# Antibody Fv variants against a Nakamurella DUF3263 domain-containing protein

The target is a DUF3263 domain-containing protein from Nakamurella, whose residues appear without a prefix: MSTTQHRSIRDRMAARRAQQQHRQSLEQELASFATPAERLELELILSRYPDEKTAEVRDILSRQQVQAA

The starting Fv, with heavy (H:) and light (L:) chains each numbered sequentially: VH: QVQLVQSGAEVKKPGSSVKVSCKASGGDFSNEAISWVRQAPGQGLEWMGGIFIIRSYTNYAQKFQGRVTITADESTSTAYMELSSLRSEDTAVYYCARVLLELDFERYRITNAIDIWGQGTTVTVSS VL: QSALTQPASVSASPGQSITISCTGTSSDIGYRNYVSWYQQHPGKAPKLLIFDVSDRASGVSHRFSGSKSGNTASLTISGLQAEDEADYYCASLARDARWVFGTGTKVTVL

Predicted complex (target, then binder):
Amino acid sequence: MSTTQHRSIRDRMAARRAQQQHRQSLEQELASFATPAERLELELILSRYPDEKTAEVRDILSRQQVQAA
Amino acid sequence: QVQLVQSGAEVKKPGSSVKVSCKASGGDFSNEAISWVRQAPGQGLEWMGGIFIIRSYTNYAQKFQGRVTITADESTSTAYMELSSLRSEDTAVYYCARVLLELDFERYRITNAIDIWGQGTTVTVSS
Amino acid sequence: QSALTQPASVSASPGQSITISCTGTSSDIGYRNYVSWYQQHPGKAPKLLIFDVSDRASGVSHRFSGSKSGNTASLTISGLQAEDEADYYCASLARDARWVFGTGTKVTVL
Repeated sequence: MSTTQHRSIRDRMAARRAQQQHRQSLEQELASFATPAERLELELILSRYPDEKTAEVRDILSRQQVQAA
Repeated sequence: QVQLVQSGAEVKKPGSSVKVSCKASGGDFSNEAISWVRQAPGQGLEWMGGIFIIRSYTNYAQKFQGRVTITADESTSTAYMELSSLRSEDTAVYYCARVLLELDFERYRITNAIDIWGQGTTVTVSS
Repeated sequence: QSALTQPASVSASPGQSITISCTGTSSDIGYRNYVSWYQQHPGKAPKLLIFDVSDRASGVSHRFSGSKSGNTASLTISGLQAEDEADYYCASLARDARWVFGTGTKVTVL
């Protein structure tokens, strides 16, 4: 296995950890839009972007609504 | 790049109304949010309310509920603030300001801040 | 909604650092991280310095920094210069998407 392949594996693992940390931070921020006025604020922000760019955000919001009891 | 230009100074009598205009240029007006903030002589800044233009959704400070109306005209890229039943205490400089609303995909953050201000409109209420 | 509490005035000599506090409640400063700071020179409109607690607006000197702990936000101006003499306001996006401003602080450079 070449040195380049070993670096590629480490880089992918580091990227995965960073992505998970970013997602957790984003999840906390999205949860802070709690009231109807704040959720409308969030909808207006998201509507400014193409759907493919907001897919992760919308997925997080969908999961948060399912977890509400 | 967004610029906000407001209407000129007004002198009003108690009990009347004033309507201040705020013309936006250099941006996408329909996707903007505009706030109105006033400042009485020698006093601090006071948020009055704002509008999310695309939905014509308004949100008012409790103090101004029932006296303030904020509207927008997309065809002229102009927001308006109307304050009714004027009193001497309403003498102030009235500012419109753009609210920066962004999703930062690199930082995984949402930005929300009043960032670009008009030049202000002096409204004087005197008998 | 009560205004955020700031000291009425702060003064220091050129080259010194000052910190301006901005105290609110769990419904504003302590609610989310949308806290901003503004500089206002006499007769001028306010200018955004800091947003989202600690982010500097474009073109703003690195001498300005912001932070927050609990219900109190802080603006620090290091290396104080004559041009920093102005009024300073904090603002917070409170519960239900309503903005609230602080009472304002006059900074005097001695």

All structures here are computer models, and every effect on binding is predicted from them rather than measured.

## L:Ala94Pro

L:Ala94Pro is strongly disfavored by the calculation. The original alanine, in CDR-L3, only grazes Glu38, and the variant yields no reliable binding pose. So small a contact cannot explain the result; proline may distort the loop by restricting its backbone.

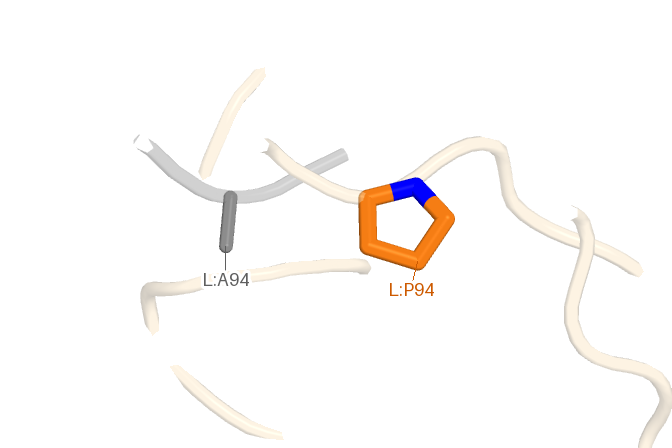
Close-up of L:Ala94Pro, with the old side chain gray and the new one orange; target residues, blue in other close-ups, are too distant to appear. The close-ups each come from a single predicted structure, whose polar contacts are dashed; some don't hold up in repeat predictions, and the text doesn't count them.

## L:Asp96Ser

With L:Asp96Ser, the modelled interface deteriorates. This CDR-L3 aspartate hydrogen-bonds to Thr35 and packs against it, while its backbone bonds to Glu38. Serine keeps only the backbone bond. In this setting, losing the Thr35 contacts apparently outweighs removing a negative charge beside Glu38.

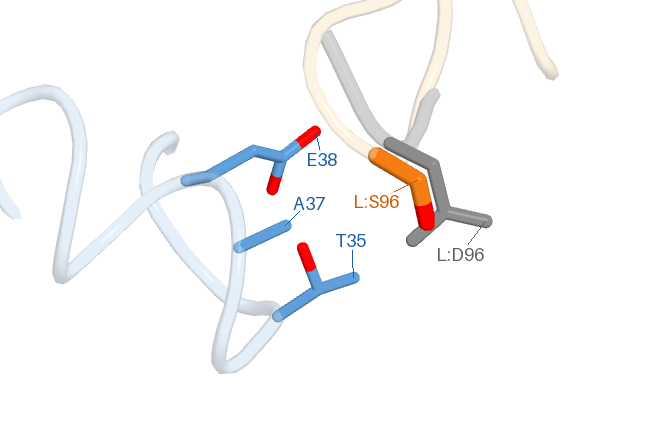
L:Asp96Ser with target residues Thr35, Ala37 and Glu38.

## L:Tyr31Lys/L:Arg32Leu

The calculation disfavors L:Tyr31Lys/L:Arg32Leu, both in CDR-L1. Lysine replaces the tyrosine's hydrogen bond and packing at Glu38 with a salt bridge. Leucine makes no lasting contact, whereas L:Arg32 lies against Ser32 and Glu38 and pairs with Glu41. Removing arginine from this acidic patch is a plausible cost, though the two effects cannot be separated.

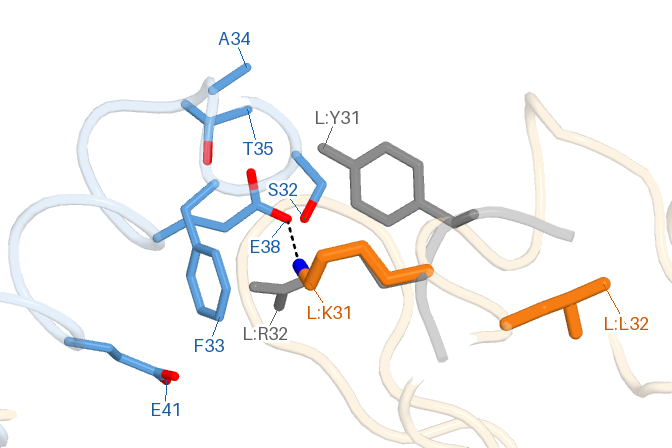
L:Tyr31Lys/L:Arg32Leu near Ser32, Phe33, Glu38 and Glu41.

## L:Tyr31Arg/L:Arg95Ser

L:Tyr31Arg/L:Arg95Ser leaves the modelled interface about as good as before. L:Arg31 forms a salt bridge with Glu38 and a hydrogen bond to the Ser32 backbone. In CDR-L3, L:Ser95 exchanges packing on Thr35 for a backbone hydrogen bond to it, and neighboring L:Asp96 loses its hold on that threonine. Gains and losses seem to cancel, and the starting design remains the current lead.

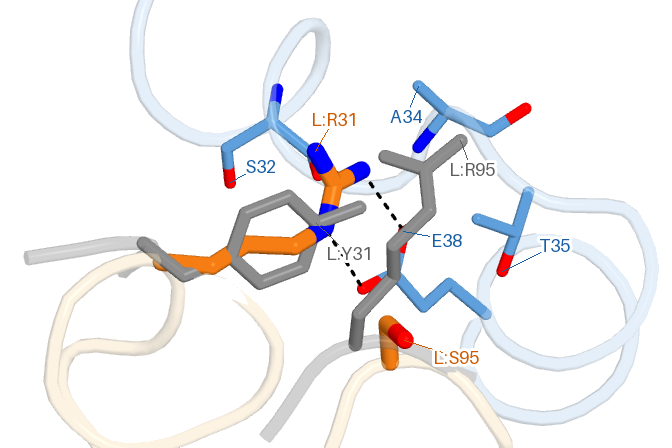
L:Tyr31Arg/L:Arg95Ser with Ser32, Ala34, Thr35 and Glu38.

## H:Ile110Val/L:Asp96Glu

The calculation is essentially indifferent to H:Ile110Val/L:Asp96Glu. In CDR-H3, valine preserves the isoleucine's backbone bond to Glu29 and its packing on Glu29 and Phe33, and also touches Ile45. L:Glu96 retains the Thr35 packing and the backbone bond to Glu38, but drops the Thr35 hydrogen bond. Both substitutions conserve side-chain chemistry, which may explain the even result. Neither is carried forward.

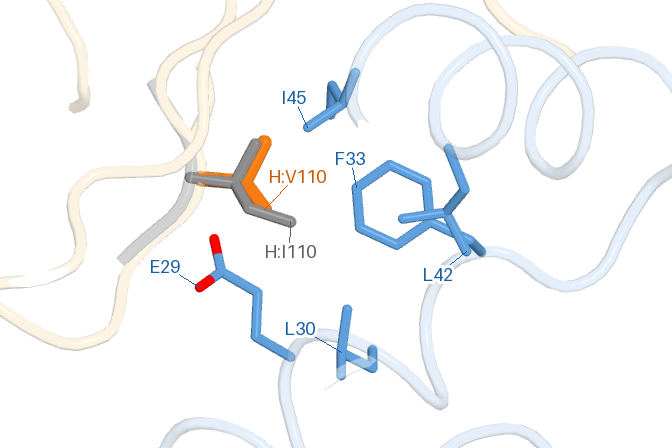
H:Ile110Val among Glu29, Leu30, Phe33, Leu42 and Ile45.

## H:Asn31Ser/H:Arg109Ile

H:Asn31Ser/H:Arg109Ile is heavily disfavored, and no dependable pose emerges. H:Asn31 in CDR-H1 makes only marginal contact with Arg48, as does H:Arg109 in CDR-H3 with Glu29. These contacts do not account for so large a loss, and either substitution could be responsible.

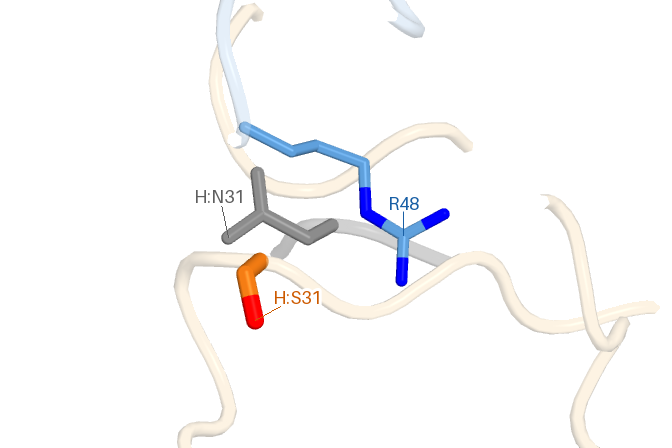
H:Asn31Ser beside target Arg48.

## H:Asn31Leu/L:Arg32Ser

The modelled interface deteriorates with H:Asn31Leu/L:Arg32Ser. H:Leu31 gains a backbone hydrogen bond to Arg48, but L:Ser32 gives up the arginine's packing and its salt bridge to Glu41. A short, neutral side chain is probably a poor match for these glutamates, although the heavy-chain substitution may contribute too.

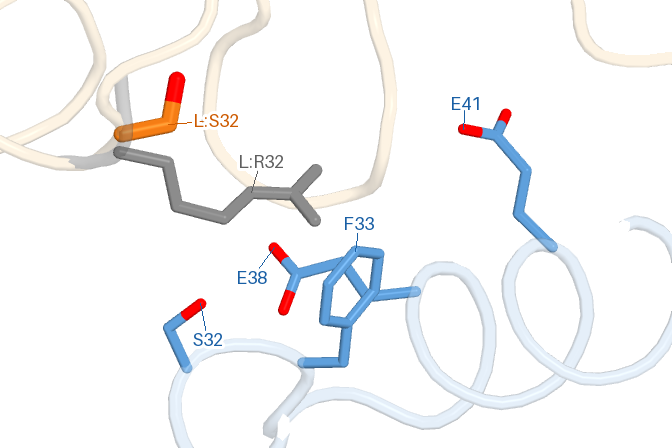
L:Arg32Ser with target residues Ser32, Phe33, Glu38 and Glu41.

## H:Ile110Lys/L:Tyr31Arg

For H:Ile110Lys/L:Tyr31Arg, the modelled interface deteriorates sharply. Lysine packs on Phe33 and Ile45 and forms a salt bridge with Glu41, but loses the isoleucine's backbone bond and packing at Glu29. L:Arg31 again engages Glu38 and the Ser32 backbone. Since that arginine appeared in a neutral variant, suspicion falls on the lysine, which brings charge into a largely hydrophobic site. New salt bridges evidently do not guarantee a gain.

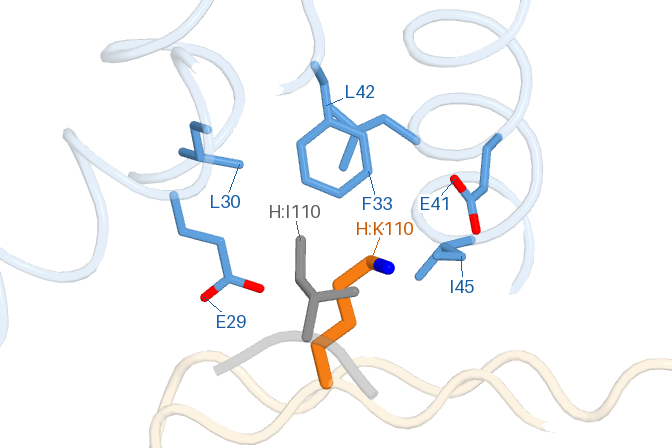
H:Ile110Lys surrounded by Glu29, Leu30, Phe33, Glu41, Leu42 and Ile45.

## H:Leu103Phe

H:Leu103Phe is favored by the calculation and becomes the current lead. This CDR-H3 leucine packs on Tyr49 and Val57 and bonds to Tyr49 through its backbone. Phenylalanine keeps those contacts and also reaches Leu42 and Leu46, while H:Phe105 and H:Tyr108 settle against Val57. The larger ring likely fills this hydrophobic stretch of the helices better, even though H:Ile110 loses its bond to Glu29 in this model.

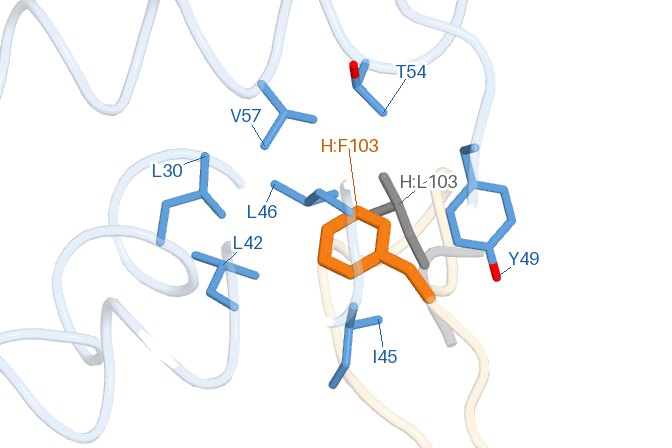
H:Leu103Phe with Leu30, Leu42, Ile45, Leu46, Tyr49, Thr54 and Val57.

## L:Tyr31Trp/L:Arg32Val

The calculation strongly disfavors L:Tyr31Trp/L:Arg32Val, for which it finds no convincing pose. In the current lead, L:Tyr31 hydrogen-bonds to Glu38, and L:Arg32 bonds to Ser32, rests on Phe33 and pairs with Glu38. Tryptophan lacks the tyrosine's hydroxyl and valine has no charge, so the pair may strip CDR-L1 of the polar groups this surface needs.

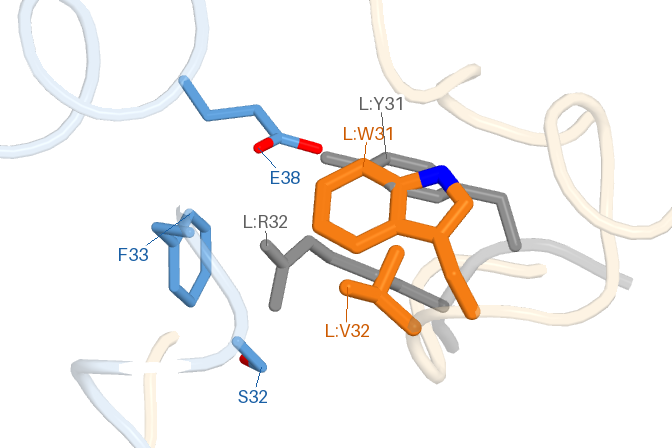
L:Tyr31Trp/L:Arg32Val near Ser32, Phe33 and Glu38.

## H:Phe105Leu

H:Phe105Leu on its own is severely disfavored. The CDR-H3 phenylalanine lies against Leu46, Tyr49, Lys53, Thr54 and Val57, and with leucine the complex cannot be modelled with confidence. Hydrophobicity alone appears insufficient here: the broad, flat ring probably anchors the loop.

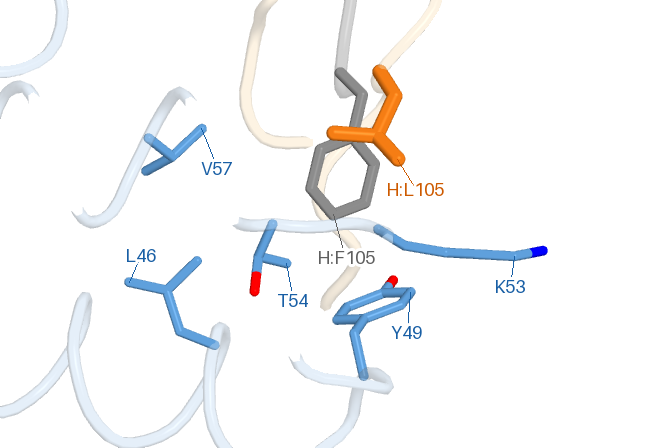
H:Phe105Leu among Leu46, Tyr49, Lys53, Thr54 and Val57.

## H:Arg55Tyr/L:Asp96Gly

With H:Arg55Tyr/L:Asp96Gly, the modelled interface improves, and both substitutions join the current lead. In CDR-H2, tyrosine trades a salt bridge with Glu43 for wider packing across Leu40, Glu43 and Leu44, a helix face that seems suited to a ring. L:Asp96 has no persistent contact by this stage, so unlike the earlier serine, glycine has no Thr35 contacts to forfeit; it restores the backbone bond to Glu38.

The pose also shifts. H:Phe52 gains packing on Leu40 and Glu41, H:Asn31 bonds to Ser47, and H:Phe103 leaves Leu42 and Leu46. The improvement cannot be assigned to either substitution alone.

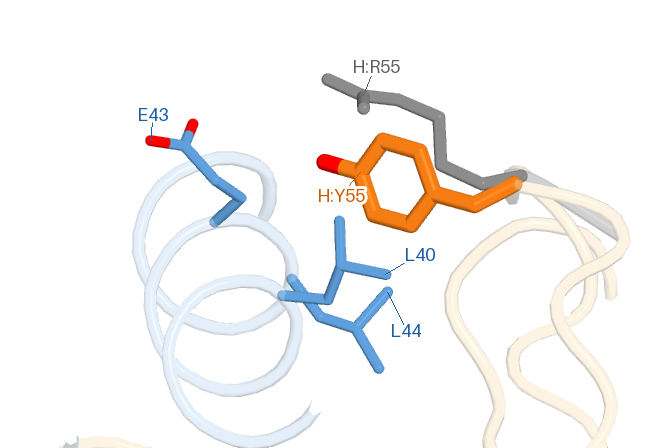
H:Arg55Tyr with Leu40, Glu43 and Leu44, the old binder superimposed on the new pose.

## H:Arg109His/L:Arg32Leu

H:Arg109His/L:Arg32Leu causes a large deterioration in the modelled interface. Histidine loses the arginine's faint contact with Glu29, and adjacent H:Ile110 loses its backbone bond to that residue. L:Leu32 packs on Ser32 and Phe33 but cannot replace the salt bridges to Glu38 and Glu41. Both positions have featured in other disfavored pairs, so either may matter, perhaps because each holds positive charge near target glutamates.

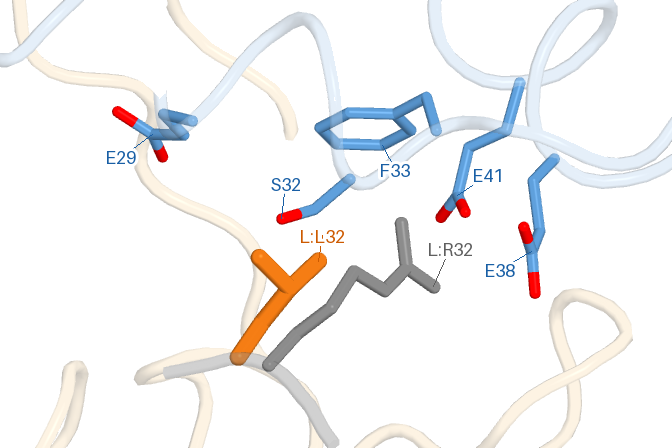
L:Arg32Leu with target residues Glu29, Ser32, Phe33, Glu38 and Glu41.

## H:Glu102Asp/H:Tyr108Arg

The calculation favors H:Glu102Asp/H:Tyr108Arg, making this CDR-H3 variant the current lead. H:Glu102 only brushes the target, whereas the shorter aspartate forms a salt bridge with Arg48 and a hydrogen bond to Tyr49. H:Tyr108 packs on Leu26 and Glu56 and hydrogen-bonds to the latter; arginine instead pairs with Glu56, bonds to Gln19 and lies against His22. Better charge matching at both sites plausibly outweighs H:Phe103's lost contacts with Tyr49, though each substitution's share is unknown.

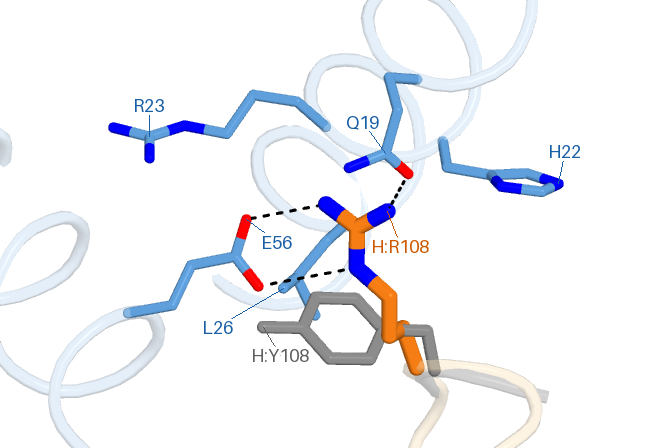
H:Tyr108Arg with Gln19, His22, Arg23, Leu26 and Glu56.

## H:Ile54His/H:Phe103Leu

H:Ile54His/H:Phe103Leu makes no appreciable difference to the calculation and is not kept. In CDR-H2, isoleucine scarcely reaches Leu44 and histidine makes no stable contact. H:Leu103 keeps Val57 but loses the phenylalanine's packing on Leu26. The ring's earlier advantage may have faded once it left Leu42 and Leu46, or the histidine may mask a loss.

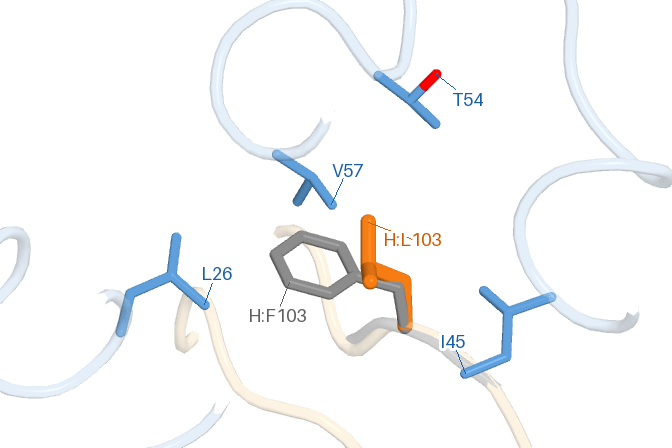
H:Phe103Leu with Leu26, Ile45, Thr54 and Val57.

## The resulting design

The best design carries H:Arg55Tyr/H:Glu102Asp/H:Leu103Phe/H:Tyr108Arg/L:Asp96Gly. The calculation favors it by a wide margin over the start and models its interface with confidence.

Its sequence is: VH: QVQLVQSGAEVKKPGSSVKVSCKASGGDFSNEAISWVRQAPGQGLEWMGGIFIIYSYTNYAQKFQGRVTITADESTSTAYMELSSLRSEDTAVYYCARVLLDFDFERRRITNAIDIWGQGTTVTVSS VL: QSALTQPASVSASPGQSITISCTGTSSDIGYRNYVSWYQQHPGKAPKLLIFDVSDRASGVSHRFSGSKSGNTASLTISGLQAEDEADYYCASLARGARWVFGTGTKVTVL

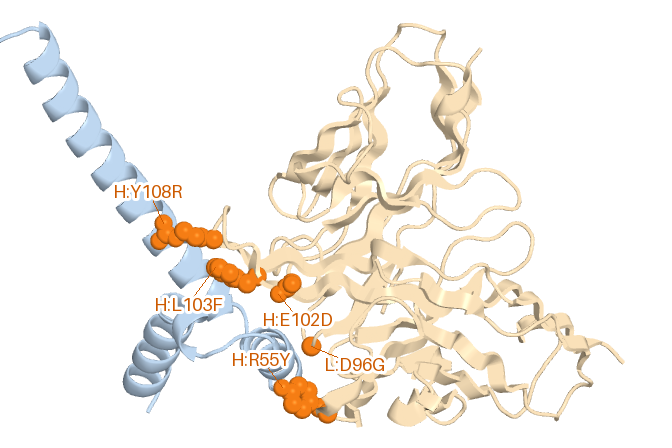
The whole final complex, with the target pale blue, the binder pale orange and side chains that differ from the start as orange spheres.

## What the target wants from a binder

The predictions favor a CDR-H3 with a hydrophobic center and charges matched to the target around it. The clearest requirement is the ring of H:Phe105 against Tyr49, Lys53 and Thr54. Position H:103 suits a large hydrophobe near Val57, with phenylalanine's edge over leucine apparently depending on context. H:Leu101 and H:Ile110 cover Ile45, and position H:110, also beside Phe33, seems to accept a branched aliphatic side chain better than lysine. H:Asp102 facing Arg48 and H:Arg108 facing Glu56 are favored as a pair.

In CDR-H2, the preferred design lays the aromatic H:Phe52, H:Tyr55 and H:Tyr57 along the helix around Leu40. The acidic side of the target takes polar partners: L:Tyr34 for Glu29, L:Tyr31 for Glu38, and H:Asn112 and L:Arg32 for Glu41. Every variant lacking L:Arg32 is disfavored, though each carries a second substitution. At L:96, glycine can supply the backbone bond to Glu38, but removing the aspartate appears costly while it still holds Thr35.

The predictions argue against proline at L:94, leucine at H:105, charge at H:110 and neutral replacements for L:Arg32. They also suggest caution with H:Arg109, which makes little direct contact yet is replaced only in strongly disfavored variants.